Student: What is the target, and where does the binder sit on it?

Tutor: It is PilH, a twitching motility two-component response regulator from Chitinophaga. The modelled site spans a helical face and a neighbouring loop, mixing hydrophobic and charged side chains.

Student: Here is the target sequence: MGRILVIDDNQDILDAISFVLKRRKFEVVSLNDPSLLSDYISEHKPDVLLMDIAMGLYDGRDLCREIKNTPEKCNMGVILFTAQYYNTESIAGSAADAVIEKPFKIQQLYDTVERLMPVDNNQ

And here is the starting design, a 66-residue minibinder: NEELKRMMIGKAEGLAQAVTVEDFKEIPHEFLLDFARKQGVSDEEFEKLFAELKDEFNEIIREAEQ

In silico complex, binder last:
Amino acid sequence: MGRILVIDDNQDILDAISFVLKRRKFEVVSLNDPSLLSDYISEHKPDVLLMDIAMGLYDGRDLCREIKNTPEKCNMGVILFTAQYYNTESIAGSAADAVIEKPFKIQQLYDTVERLMPVDNNQ
Amino acid sequence: NEELKRMMIGKAEGLAQAVTVEDFKEIPHEFLLDFARKQGVSDEEFEKLFAELKDEFNEIIREAEQ
């Protein structure tokens, strides 16, 4: 299974999401500090980023937009998590590949991540 | 250990914020066991503490279902 980077500044939620993904046998890297996101992407080269929108001084919508405008990063799948309804226009501006509202069904998370993972060349 | 129980409640609350209540009902034991092992807690001590938290887990479920 591919590599997932999960970022959320709430450690208890981050731990829960990481656990759920590891149950599905994904390789998971967890990050609590949004200021390190660029370094973690460069270091770990994840296939999919799961990112909370509301992270204090950081906004996952803005970070996603920056990622998608960066040629070496724009192929990474990005899923935004939201705990609140956000304006549809502002979410669309992020260019995120998917949005998941918390609380989520675990199967929805699995299906979304698997859809965004690189395809196996072996048929 | 009362501190470990408090941490376990916090982790369960985090799980309940992340996943639907239907999913929460199925996995809190496995999730909290994983957490407890990372804290160096034996499986035997974990099971004693987990059993003591039944009322707290039921309250988390009740609140999530409102």
């Amino acid at each position: 299974m591919g590599r997932i980077l999960v970022i959320d500044d709430n450690q208890d939620i981050l731990d829960a999401i990481s656990f759920v993904l590891k149950r599905r046998k994904f390789e998971v890297v967890s990050l609590n500090d949004p200021s390190l996101l660029s370094d973690y992407i460069s270091e770990h080269k994840p296939d999919v980023l799961l990112m909370d929108i509301a992270m204090g001084l950081y906004d996952g919508r803005d970070l996603c937009r920056e990622i998608k405008n960066t040629p070496e990063k724009c192929n990474m799948g990005v899923i935004l998590f939201t705990a609140q309804y956000y304006n549809t226009e502002s979410i669309a501006g992020s260019a995120a590949d998917a949005v998941i509202e918390k609380p989520f069904k675990i199967q929805q998370l699995y299906d979304t991540v698997e859809r965004l993972m690189p395809v196996d060349n072996n048929q | 250990n009362e501190e470990l129980k408090r941490m376990m409640i916090g982790k369960a609350e985090g799980l309940a914020q992340a996943v639907t209540v239907e999913d929460f009902k199925e996995i809190p034991h496995e999730f909290l066991l994983d957490f407890a092992r990372k804290q160096g807690v034996s499986d035997e001590e974990f099971e004693k503490l987990f059993a003591e938290l039944k009322d707290e887990f039921n309250e988390i479920i009740r609140e999530a279902e409102q």

How are its variants judged?

Tutor: Each is compared with the parent sequence, the best design so far. Structures and binding changes alike are computed predictions, not measurements.

Student: Does binding get worse or better with Q17M and E30F?

Tutor: Worse, the prediction says. Binder Met17 touches target Ile13 as glutamine did. Binder Phe30 still lies against target Phe19 and Arg23, but cannot make Glu30's salt bridge to that arginine. The lost charge pairing is a plausible cost, though the mutations are not separated.

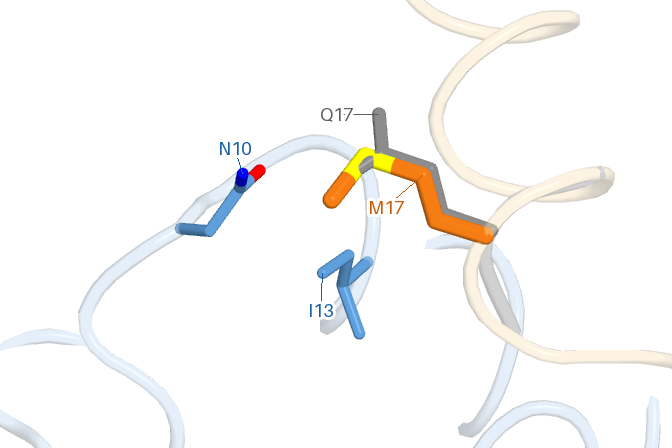
Q17M near target Asn10 and Ile13, with the old side chain gray, the new one orange and target residues blue. Here and below, any dashes link polar atoms that lie close in one sampled model; the description keeps to bonds found in a majority of the models.

Student: If D23Y and F31W went into the binder, would the complex be more or less stable?

Tutor: Much less stable, as modelled. Binder Tyr23 still meets target Ile106 but lacks aspartate's hydrogen bond to its backbone. Binder Trp31 keeps contact with target Asp15, Ala16 and Phe19, yet binder Glu30 and Asp34 lose their packing against Phe19. The larger ring may unsettle its neighbours, despite some new contacts elsewhere.

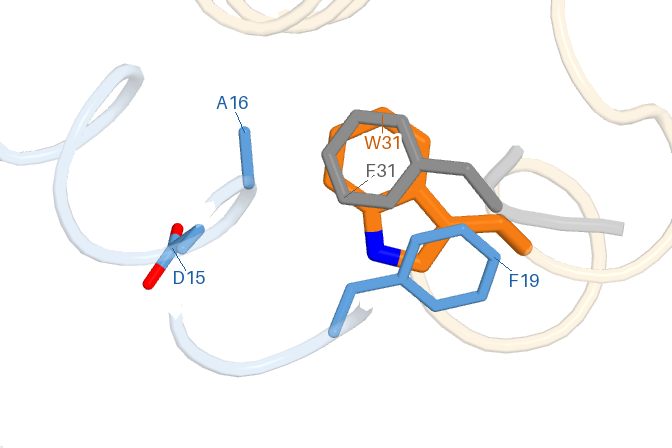
F31W beside target Asp15, Ala16 and Phe19.

Student: Does E30W with K38D tend to improve or spoil binding?

Tutor: It tends to spoil predicted binding. Binder Trp30 only grazes target Phe19 and Arg23, and the salt bridge is gone. Replacing binder Lys38 removes a positive charge near target Lys22, but Asp38 finds no steady partner, so any relief from repulsion seems insufficient.

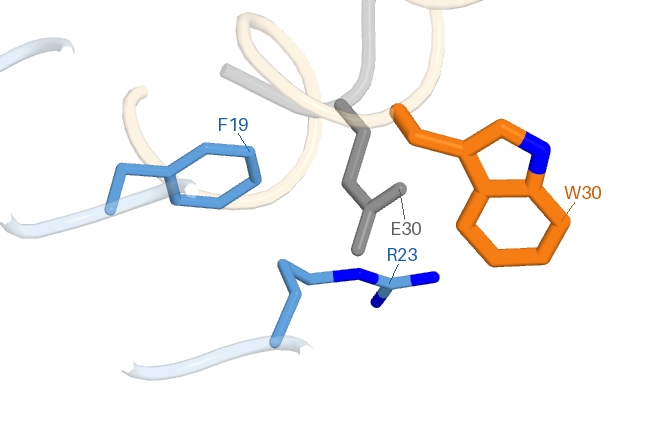
E30W with target Phe19 and Arg23.

Student: Rate Q17F with V19M: helps, hurts, or neutral?

Tutor: Hurts, in the prediction. Both side chains reach farther: binder Phe17 adds target Ala83 and Lys102, and binder Met19 adds target Ala16 and Val20. However, binder Ala18, Glu30 and Asp34 each give up some packing. Added bulk may buy local contacts at the expense of the wider fit.

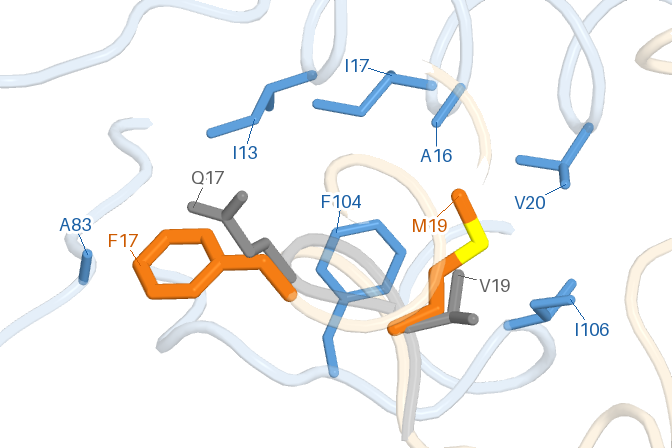
V19M and Q17F among target Ile13, Ala16, Val20, Ala83, Phe104 and Ile106.

Student: True or false: T20I with F31I strengthens binding.

Tutor: False; predicted binding gets far weaker. The binder shifts, and its Ala18 and Thr20 positions lose their backbone hydrogen bonds to target Phe104. Binder Ile31 also misses target Ala16, which the phenylalanine reached. Backbone pairing demands precise geometry, so its loss probably matters, whichever mutation causes the shift.

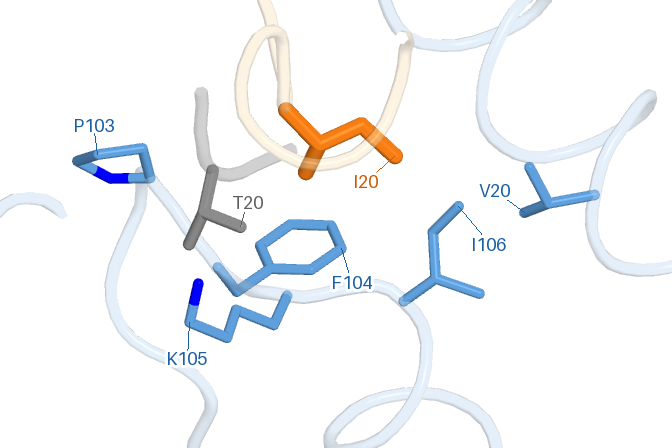
T20I near target Val20, Pro103, Phe104, Lys105 and Ile106.

Student: Can G10S with I27V be regarded as beneficial for engaging the target?

Tutor: Yes, it is predicted to be beneficial, and both mutations enter the parent sequence. Binder Ser10 hydrogen-bonds to target Asp12, which glycine hardly reached. Binder Val27 settles against target Phe19, whereas isoleucine only brushed Phe19, Val20, Arg23 and Ile106. Either the new hydroxyl or the more compact hydrophobic side chain could be responsible.

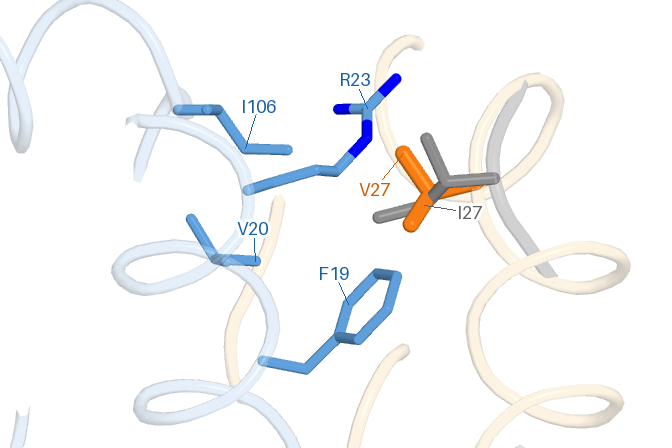
I27V facing target Phe19, Val20, Arg23 and Ile106.

Student: Is binding worse or better with A16L and Q17H?

Tutor: Far worse, by the prediction. Binder Leu16 remains at the fringe of target Pro103, as alanine was, while binder His17 loosens the contact with target Ile13. Binder Ala18 also stops resting against target Phe104, suggesting that this end of the first helix is disturbed.

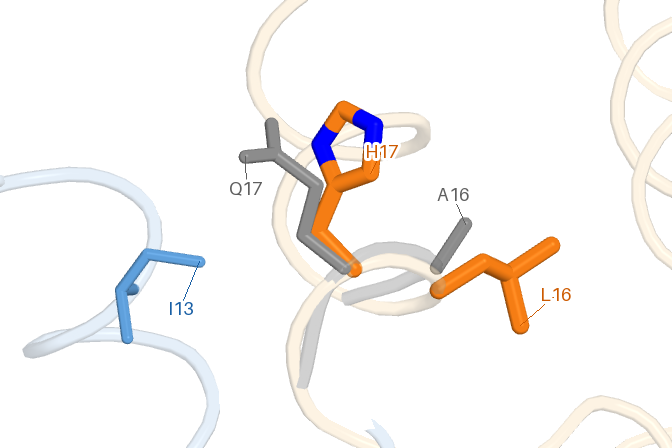
Q17H and A16L with target Ile13.

Student: Would V19L and E30R make the complex more or less stable?

Tutor: Less stable, as computed. Binder Leu19 adds target Val20 to its contacts with Phe104 and Ile106, but neighbouring binder Ala18 loses packing. Binder Arg30 retains target Phe19 and forfeits the salt bridge to Arg23. A positive side chain seems a poor match for that arginine.

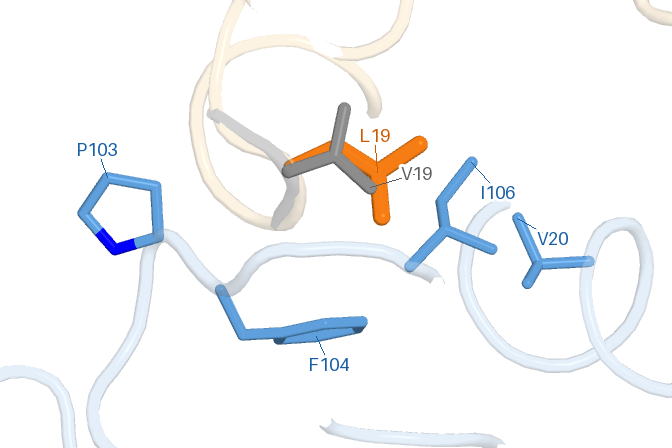
V19L beside target Val20, Pro103, Phe104 and Ile106.

Student: Do L15S and T20Y tend to improve binding or spoil it?

Tutor: They are expected to spoil it badly. Small, polar Ser15 in the binder scarcely reaches target Ala16, which leucine covered. Binder Tyr20 keeps the backbone hydrogen bond to target Phe104, but neither it nor binder Ala18 nestles against that residue now. Hydrogen bonding apparently needs the surrounding nonpolar fit too.

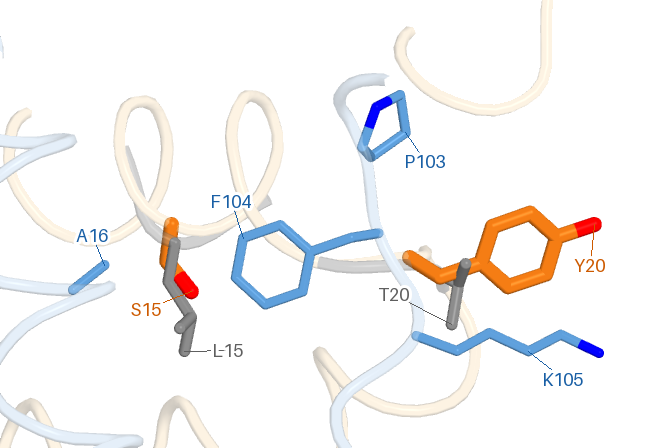
T20Y and L15S with target Ala16, Pro103, Phe104 and Lys105.

Student: How would you rate S10G with P28K: helps, hurts, or neutral?

Tutor: Helps, in the model, and this becomes the parent sequence. Restoring binder Gly10 gives up the hydrogen bond to target Asp12, so that bond appears dispensable. Binder position 28 has no steady target contact as proline or lysine, but adjacent Val27 gains target Ile106. Removing a rigid proline might let the helix adjust, though that is only an inference.

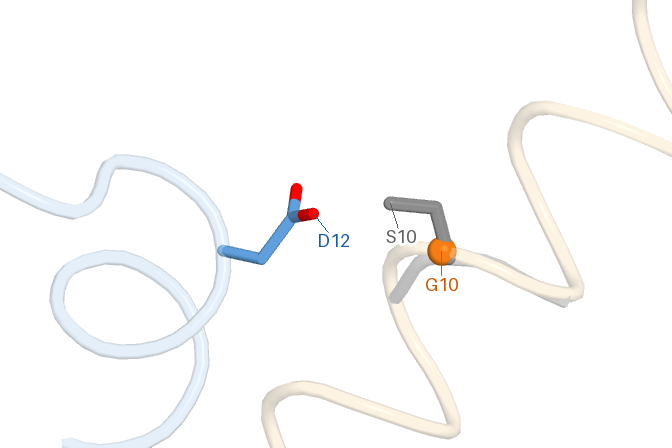
S10G next to target Asp12.

Student: True or false: I9V with T20S strengthens binding.

Tutor: False; predicted binding is essentially unchanged, so the parent sequence stays. Binder position 9 has no lasting target contact either way. Binder Ser20 loses threonine's packing against target Phe104 but preserves the backbone hydrogen bond and the contact with target Lys105. Threonine's methyl group seems optional.

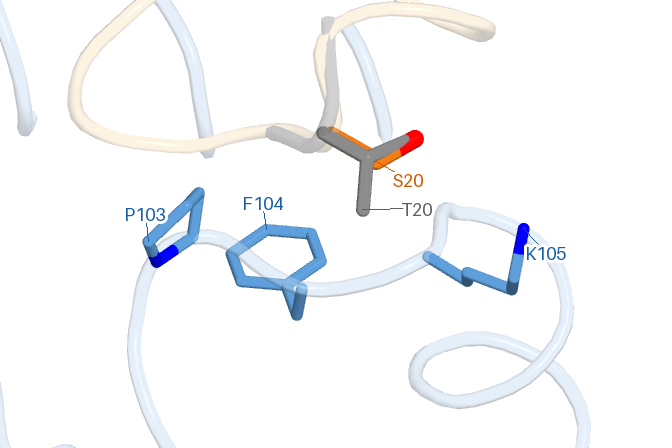
T20S alongside target Pro103, Phe104 and Lys105.

Student: Can A18L with F31L be considered beneficial?

Tutor: No, it is predicted to be detrimental. Binder Leu18 gains target Ala16 and Ile17 while holding on to Phe104. Binder Leu31, however, keeps only target Phe19, losing Asp15 and Ala16. Phenylalanine's broad ring may cover this helical surface better than a branched chain can.

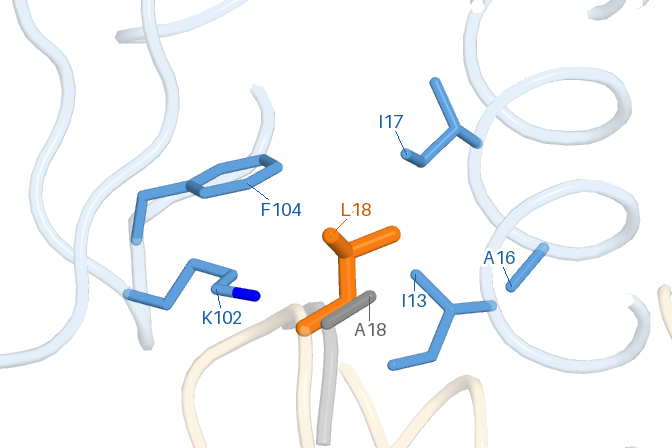
A18L among target Ile13, Ala16, Ile17, Lys102 and Phe104.

Student: Does binding get worse or better with Q17A and T20S?

Tutor: Most likely neither, going by the prediction. Binder Ala17 still touches target Ile13, and binder Ser20 again maintains the backbone bond to target Phe104. The long side chain of Gln17 appears to contribute little.

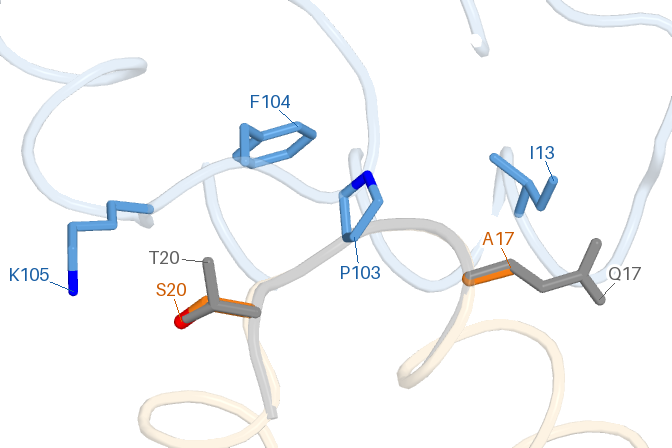
T20S and Q17A with target Ile13, Pro103, Phe104 and Lys105.

Student: With K11H and G14R, would the complex be more or less stable?

Tutor: Far less stable, as modelled. Binder His11 loses lysine's salt bridges to target Asp12 and Asp15. Binder Arg14 makes its own bridge to Asp12, but binder Leu15, Gln17 and Ala18 all lose packing. A large residue replacing glycine may wedge the helices apart.

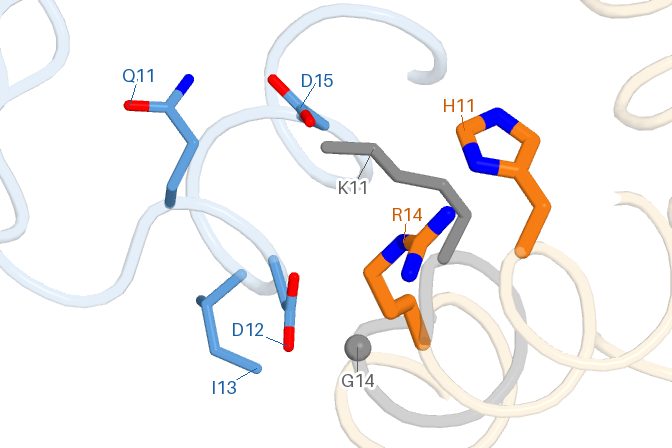
G14R and K11H opposite target Gln11, Asp12, Ile13 and Asp15.

Student: Does L4M with N58D tend to improve or spoil binding?

Tutor: It seems to do neither in the prediction. These binder positions, in the first and third helices, make no steady contact with the target before or after mutation.

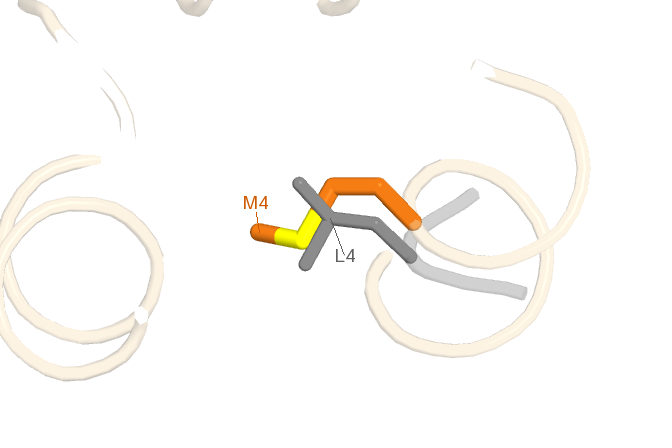
L4M, with no target residue close enough to draw.

Student: Rate E13R with K54E: helps, hurts, or neutral?

Tutor: Neutral, as computed. Both mutations reverse a charge, but neither binder position engages the target in either form, which probably explains the tolerance.

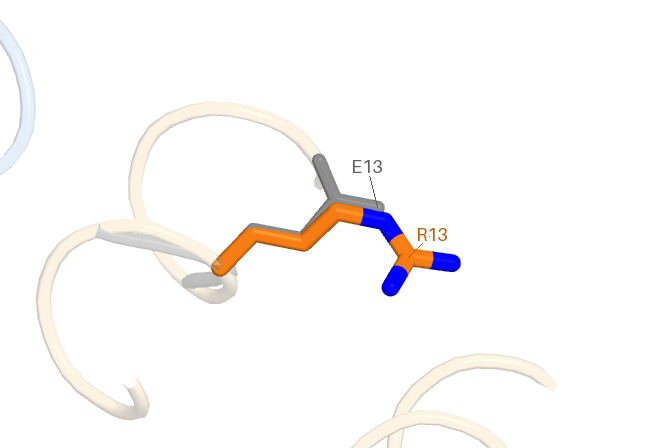
E13R, with no target residue near enough to show.

Student: True or false: L4M with Q17E strengthens binding.

Tutor: False; modelled binding stays about the same. Binder Met4 remains out of contact, and binder Glu17 leans on target Ile13 as glutamine did. The added charge finds no salt-bridge partner.

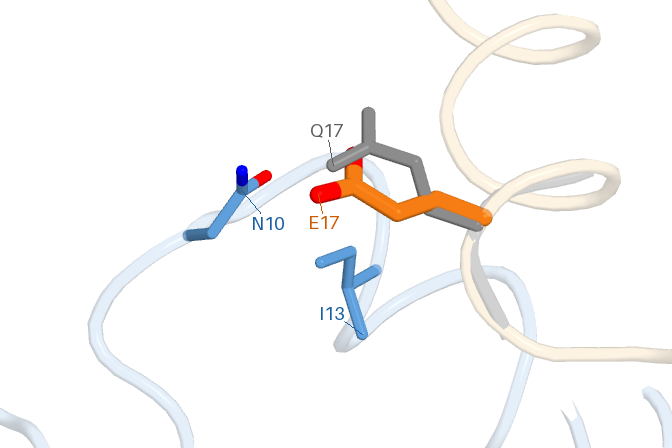
Q17E near target Asn10 and Ile13.

Student: Is Q17I with A18I beneficial for engaging the target?

Tutor: No, it is predicted to be inconsequential. Binder Ile17 keeps target Ile13, while binder Ile18 adds target Ala16 and Ile17 and retains its backbone bond to Phe104. Binder Glu22 also gains a salt bridge to target Lys105. The contacts do not explain why these additions bring no benefit.

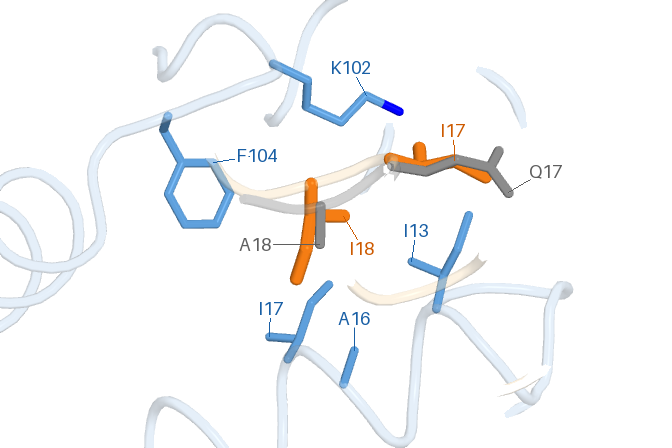
A18I and Q17I among target Ile13, Ala16, Ile17, Lys102 and Phe104.

Student: Is binding worse or better with G14L and A16L?

Tutor: Far worse, the prediction says. Binder Leu14 presses against target Asp12, while binder Leu16 only skims target Pro103. Binder Leu15, Phe31 and Asp34 lose contact with target Ala16, Asp15 and Phe19, respectively. Crowding at position 14 is again plausible, but A16L also featured in an earlier large setback, so neither can be singled out.

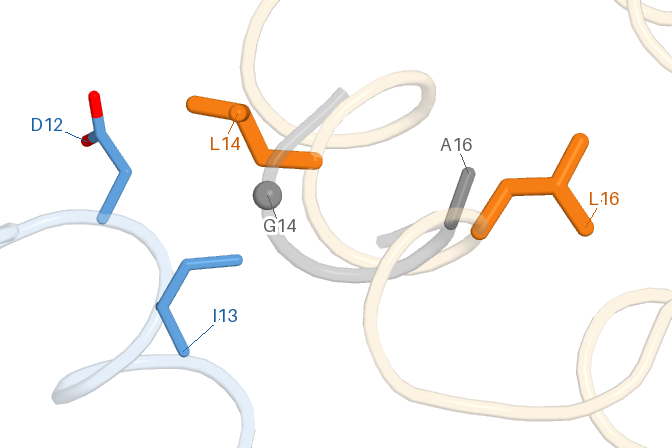
G14L and A16L near target Asp12 and Ile13.

Student: Which design comes out best overall?

Tutor: The one carrying I27V and P28K, with binder position 10 back to glycine. Its predicted binding is far better than the starting design's, and its interface is modelled with confidence. Its sequence is: NEELKRMMIGKAEGLAQAVTVEDFKEVKHEFLLDFARKQGVSDEEFEKLFAELKDEFNEIIREAEQ

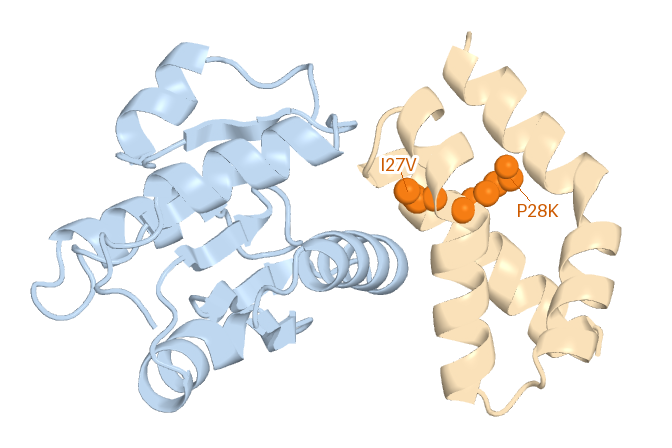
The whole final complex, with the target pale blue, the binder pale orange and side chains that differ from the start as orange spheres.

Student: So what does this target want from a binder?

Tutor: Because the mutations come in pairs, preferences at single positions are inferences. The predictions favor backbone hydrogen bonds from binder positions 18 and 20 to target Phe104, with a small threonine or serine at 20. Beside them, binder Val19 supplies compact hydrophobic contact, and binder Asp23 bonds to the backbone of target Ile106.

Along the target helix, they favor binder Leu15 over target Ala16 and binder Phe31 across target Asp15, Ala16 and Phe19. Complementary charges flank that patch: binder Lys11 for target Asp12 and Asp15, and binder Glu30 for target Arg23. The best design also has valine at binder position 27, against target Ile106, followed by lysine in place of proline.

Binder position 17 tolerates alanine, glutamate or isoleucine without evident gain. The predictions disfavor variants that add bulk at binder Gly14, Ala16 or Val19, replace Leu15 or Phe31, or remove the polar pairings of Lys11, Asp23 or Glu30. Above all, they favor preserving the close existing fit over adding contacts with larger side chains.